# Reading mutations in a minibinder against an R3H domain-containing protein

A tyrosine stands among leucines in a largely helical site on the target, an R3H domain-containing protein from Cyanobacteriota.

Target sequence: MKETMQKRGQEWLENLLKKMGLATAVRVEVIEGWSGQETSWLTIDPSPLNTSQIEQLVGTGGESLDAIQYLINAILNLGQDREEQGSFTVELNGYRHQRQQEVQKMAEVAAYTVRQTAVEFEMKALSSAERREVHQFLQSYEDLETESVGKEPHRCLIVRVRPQLRE

Starting binder, 82 residues: SNEEEDEKIIEKAREVLKDKFKVSDKDVEKGIEKLRELLKSGRRNLLVLKNGTVIPLSEAMNYDEEVKGAVALFFNAKAKLV

Predicted starting complex, target first:
């Protein structure tokens, strides 16, 4: 991701927070995530925020933070060429790190189970960003493939044994 | 009071829908009706979409095409054009 997109993301989120009456700094870092995918992390500084404000931004089950992350990705990639498009991860107070550890564990269980049983495994309750992370992680498994099926909010990720390529 | 805050939110949303998004009077009133319903249920983090639709912020991903247009965000009852 280009530095100009990183700065646009940082400024967009800082401006949004200011407009919400929750003005605080946003730190930008390019991080290779647990799935090997490079993303720009926008970390909201929690120090000026009280507990109630942090809870509001995160929301029940992270739904508010997830929605903000969705909005920034949808809006900032609009009108960008495919090569210029980026991926933003929005973090507040360790929520995103903890969630990614949970998702990584779920992906490892799915891979292990499919390898042991050859029965496809349905991973539910993942956001669209999380499904992409699991997909990226499982690409290193030469014998496995994944597919997203269904529609939100019931869209899930299927993990299964990869069929052999035709000769 | 919450009633006074709700009326301020409603008037701001009406202004956005009518003046900024140029939504028809009929569709403005439909959006306002939905907004009242959401506010009454305690929802304070809302999106007002360019077509007049009003949704909870948490449901933004179900409206991918609409969100890519102009939107107004009402976070904790403070309205901002995004």

That tyrosine, Y70, initially meets binder A60, M61 and D64, while binder L73 and F75 rest against target M20. Every structure and outcome here reflects a computational model's judgment of the interface rather than an experiment.

## D64→P and A72→I

What comes of placing proline in a binder loop and isoleucine on strand 3? The variant ranks far higher than the start and becomes the baseline.

D64 hydrogen-bonds to target Y70, which P64 only grazes. Where A72 has no steady partner, I72 reaches target L71. The binder also shifts, bringing F74 against target L16 and M20 and letting N76 hydrogen-bond to the M20 backbone. Better hydrophobic burial may explain the gain, though neither mutation can be credited alone.

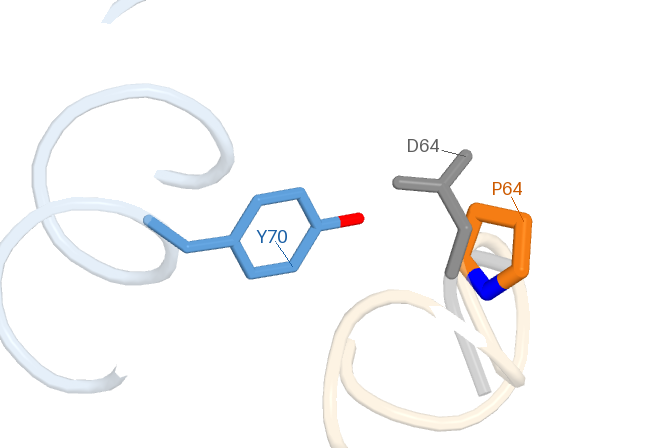
D64→P beside target Y70, with the old side chain gray, the new one orange and the target residue blue. Each close-up shows one of several predicted models, with close polar atoms joined by dashes; some don't hold up in repeat predictions, and the text doesn't count them.

## A60→G and K80→I

How does a loop glycine fare alongside isoleucine on strand 4? The pair is predicted to diminish binding sharply.

In the baseline, A60 touches target Y70 and L71, and K80 lies along target N15, L16 and K19. The variant cannot be placed reliably. Glycine may cost packing and loosen the loop, but its share is unknown.

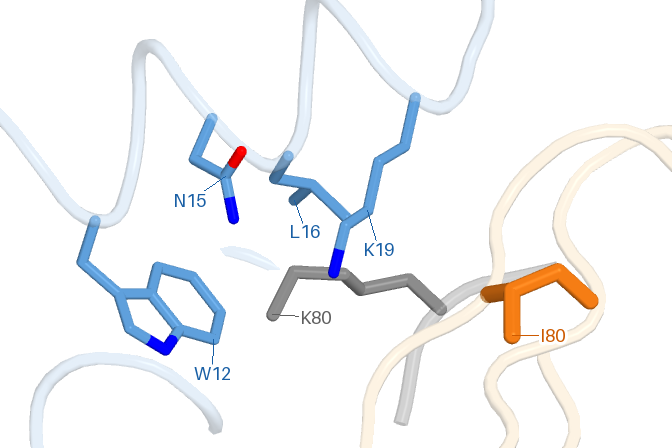
K80→I with target W12, N15, L16 and K19.

## F75→P and K80→V

What if position 80 takes valine while loop residue 75 becomes proline? This variant ranks lower.

V80 still meets target L16 and K19. F75, however, rests on target L22 and Q56, whereas P75 merely brushes Q56, so losing the aromatic ring is a plausible cause.

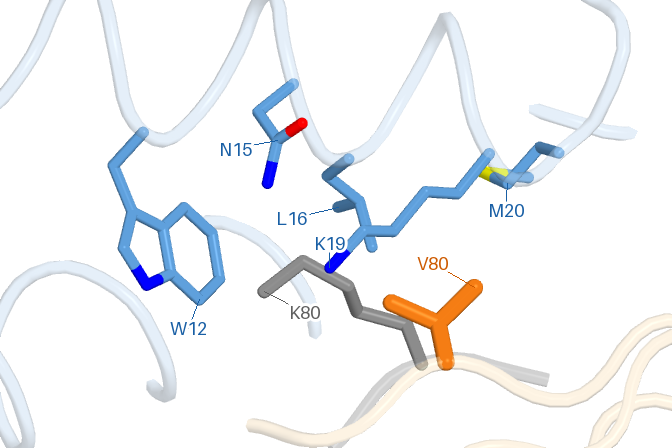
K80→V among target W12, N15, L16, K19 and M20.

## L57→K and V67→S

Do two polar loop substitutions help or hurt? They rank far lower than the baseline.

L57 covers target A67 and V67 covers target L71, but the variant has no dependable predicted arrangement. A charge and a hydroxyl probably suit this nonpolar stretch of helix poorly.

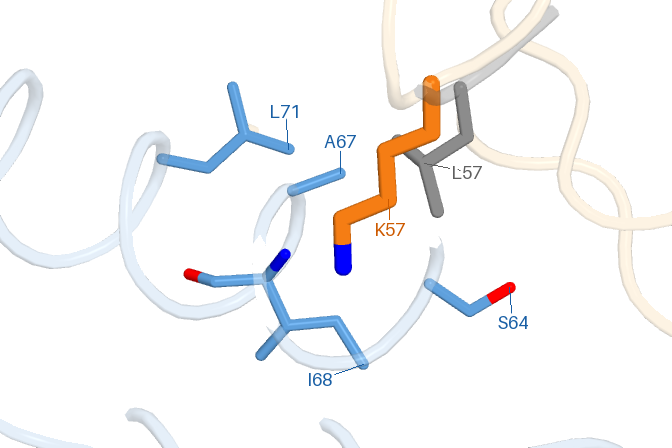
L57→K, overlaid on the baseline pose, near target S64, A67, I68 and L71.

## K68→H and F74→Y

What follows from histidine in a loop and tyrosine on strand 3? Predicted binding diminishes greatly.

H68 keeps the lysine's contact with target L78 and adds target A74. Y74 holds target M20 but loses L16. Its hydroxyl may be unwelcome on that hydrophobic patch, although the histidine could also contribute.

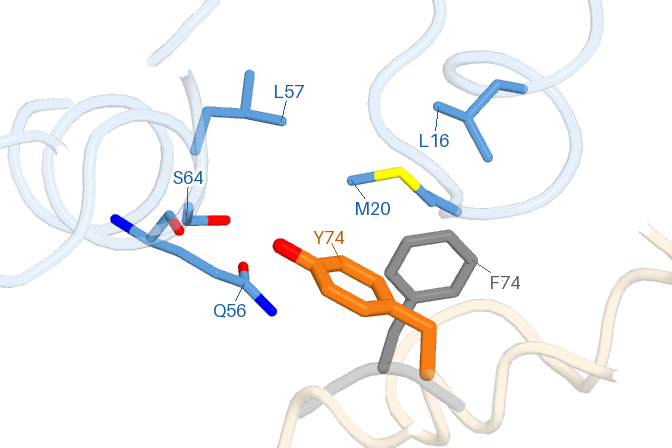
F74→Y with target L16, M20, Q56, L57 and S64.

## L57→V and K78→I

How do two beta-branched residues, in a loop and on strand 4, compare with the baseline? Together they rank far lower.

V57 touches target L71 as well as A67, while I78 trades the lysine's packing against target M20 for a glancing touch on K19. The binder moves, gaining contacts through N45 and L47 but losing those of S58 with target E63 and of M61 and N62 with target E152. The exchange appears unfavorable.

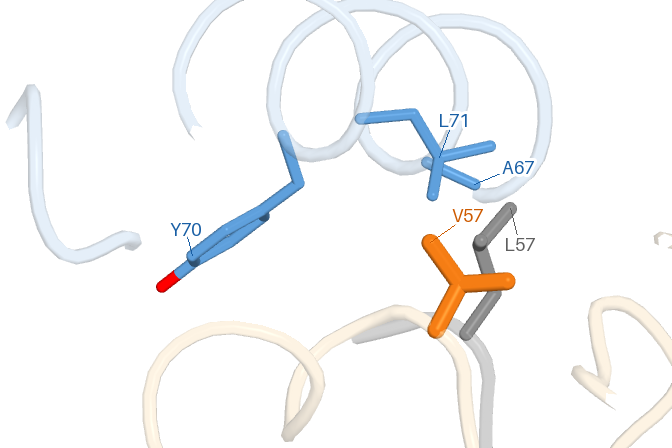
L57→V near target A67, Y70 and L71, with the old binder overlaid on the new pose.

## S58→Y and V67→M

What does enlarging two loop side chains do? It is predicted to diminish binding.

Y58 keeps the serine's partner, target E63, and adds P153, while binder K80 gains a hydrogen bond to target N15. M67 meets target Y70 instead of the valine's L71, and giving up that aliphatic contact may outweigh the additions.

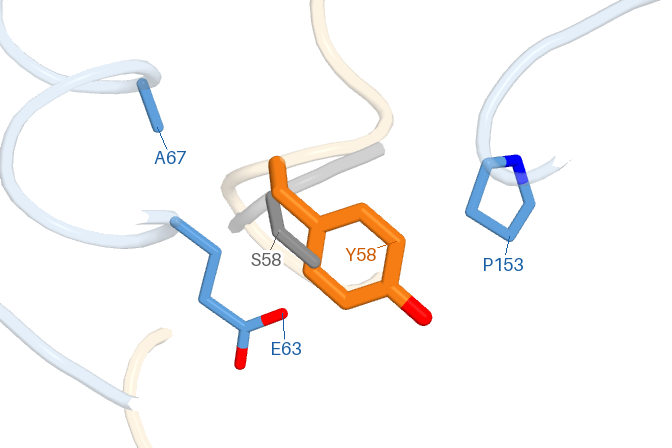
S58→Y beside target E63, A67 and P153.

## K80→D

What happens when one charge on strand 4 is reversed? The design ranks far lower.

D80 forms a salt bridge with target K19 but drops the lysine's contacts with N15 and L16. Elsewhere, binder L57 gains target L71 and binder N62 loses target E152. An exposed salt bridge seems a poor substitute for nonpolar cover over L16.

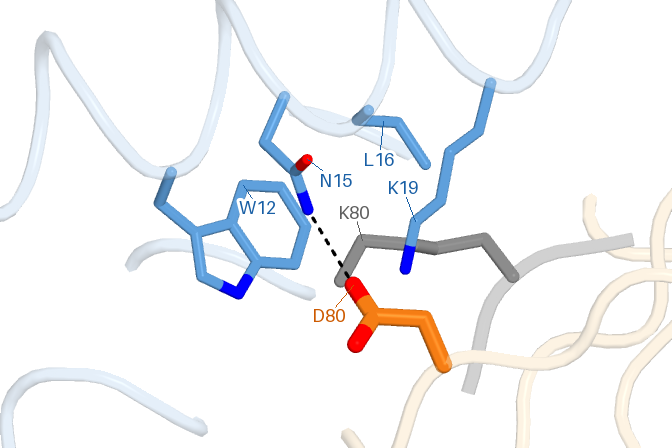
K80→D with target W12, N15, L16 and K19.

## L57→I

Does swapping this loop leucine for its isomer matter? It does: the variant ranks lower.

I57 keeps target A67 and reaches L71, but binder V67 loses its own contact with L71. New contacts from binder M61 to target S128 and binder K80 to target N15 do not compensate. Branching close to the backbone may disturb the neighboring packing.

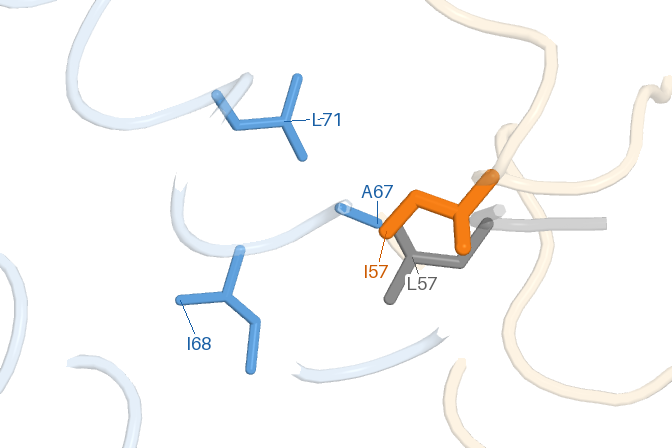
L57→I near target A67, I68 and L71.

## N62→H and F75→W

Where do histidine and tryptophan at two loop positions leave the design? They are predicted to boost binding, and both join the baseline.

W75 retains the phenylalanine's contacts with target L22 and Q56 and extends to M20. H62 gives up the asparagine's hydrogen bond to the target E152 backbone but lies against E152 and P153. Binder N76 and K80 gain hydrogen bonds to the target's K19 backbone and N15, respectively. Broader ring surfaces may help, though the two effects cannot be separated.

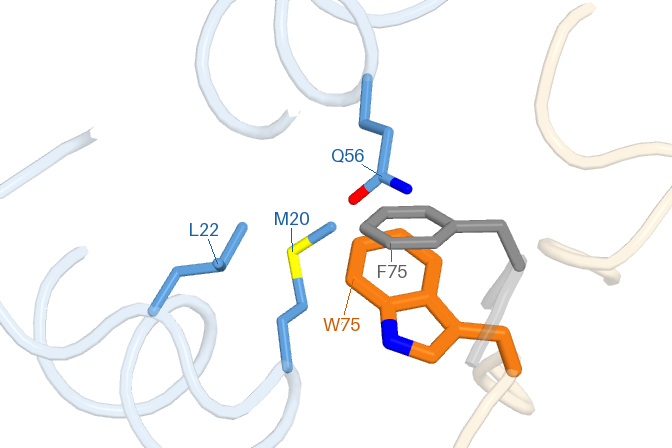
F75→W with target M20, L22 and Q56.

## F74→Q

How does an amide serve in place of the ring on strand 3? This mutation ranks far lower than the new baseline.

F74 spans target L16, K19 and M20. With glutamine, no trustworthy placement emerges, suggesting that the nonpolar ring anchors the interface.

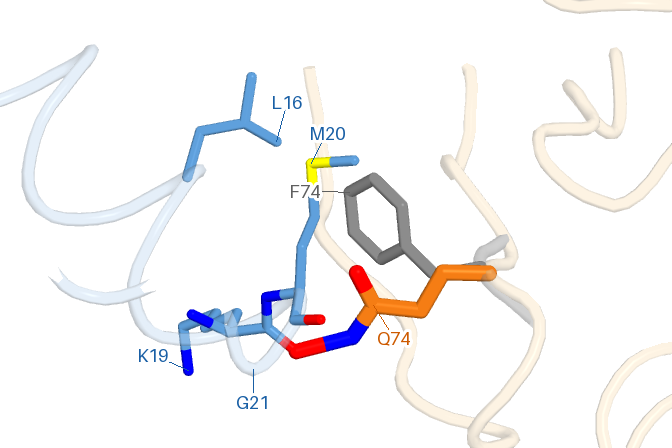
F74→Q near target L16, K19, M20 and G21.

## S58→Y and F74→Y

What about tyrosines at both loop position 58 and strand position 74? The combination is predicted to diminish binding.

Both keep their predecessors' partners: target E63 for Y58, and target L16, K19 and M20 for Y74. Binder R43 even gains a salt bridge to E63. The contacts do not explain the decline.

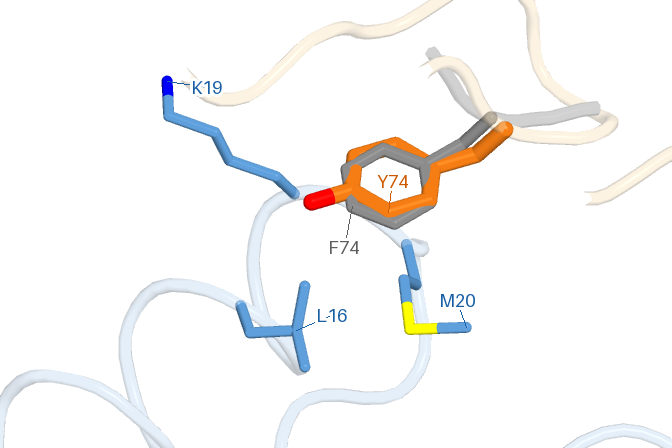
F74→Y beside target L16, K19 and M20.

## K80→V

How does valine on strand 4 fare by itself? It ranks higher and is carried into the baseline.

K80 here touches target W12 and L16 and hydrogen-bonds to N15, whereas V80 sits against L16 and K19. Binder N45 gains hydrogen bonds to target S64 and the Q56 backbone, and binder K78 meets target M20. A compact hydrophobic residue may seat the strand better. This also points to proline as the liability in the earlier F75→P pairing, although the baseline differs.

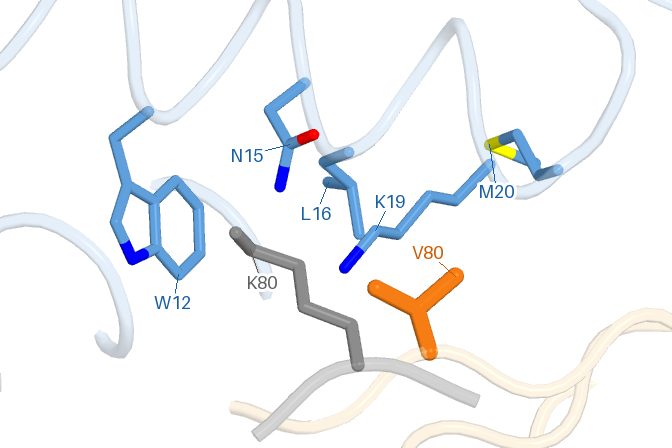
K80→V with target W12, N15, L16, K19 and M20.

## N45→F

What is the effect of an aromatic ring at loop position 45? It is predicted to diminish binding substantially.

F45 contacts target M20, S64 and I68, but its ring cannot make the asparagine's hydrogen bonds. Binder K78 also loses target M20, and binder V82 loses target L71. The new packing apparently cannot repay these losses.

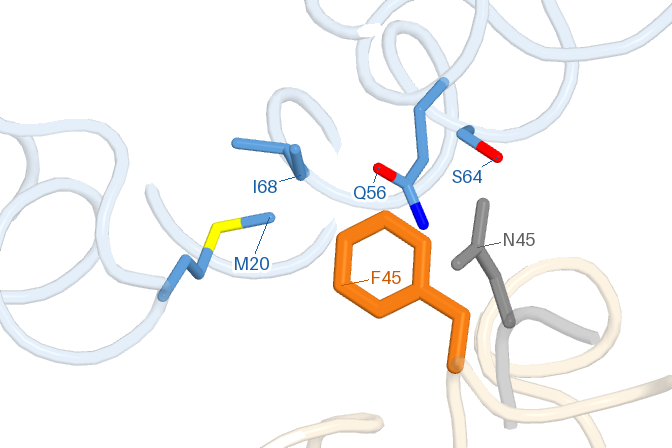
N45→F among target M20, Q56, S64 and I68.

## N45→L and S58→L

And what if both these loop positions hold leucine? The variant ranks lower.

L58 meets target E63 as serine does, but L45 scarcely reaches target S64 and forfeits the asparagine's hydrogen bonds. Binder F74 loses target L16, and binder A60 and V82 lose target L71. The result fits a polar role for position 45, without clearing L58.

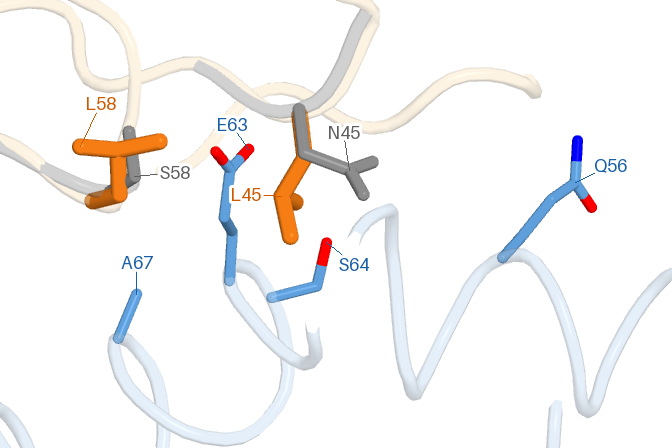
S58→L and N45→L near target Q56, E63, S64 and A67.

## The design and its interface

The best design carries N62→H, D64→P, A72→I, F75→W and K80→V. It ranks far higher than the start, with a confidently predicted interface.

Final sequence: SNEEEDEKIIEKAREVLKDKFKVSDKDVEKGIEKLRELLKSGRRNLLVLKNGTVIPLSEAMHYPEEVKGAVILFWNAKAVLV

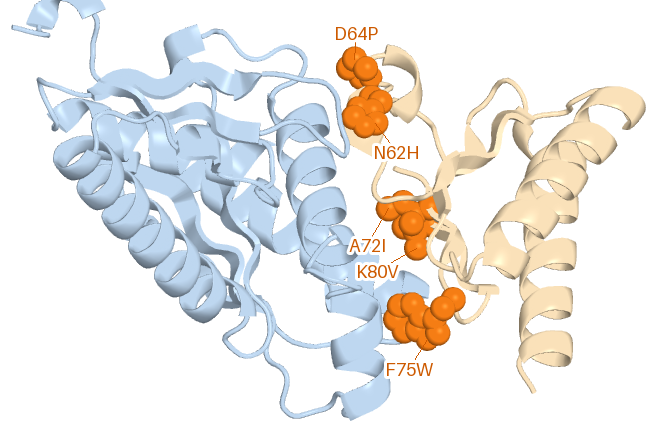
The whole final complex, with the target pale blue, the binder pale orange and side chains that differ from the start as orange spheres.

The predictions favor hydrophobic cover over two target patches. Around target L16, M20 and L22, they favor a binder with phenylalanine at 74, a large aromatic at 75 and compact valine at 80. Along target A67, Y70 and L71, they favor the binder's aliphatic L57, A60, V67 and I72. Binder N45 and N76 supply hydrogen bonds alongside this packing.

Single mutations argue against glutamine at 74, aspartate at 80, isoleucine at 57 and phenylalanine at 45. Paired mutations cast less certain doubt on tyrosine at 74, proline at 75, glycine at 60, bulk at 58 and polar residues at 57 and 67. Overall, the predictions favor added nonpolar contact that leaves the neighboring packing and the hydrogen bonds of N45 intact.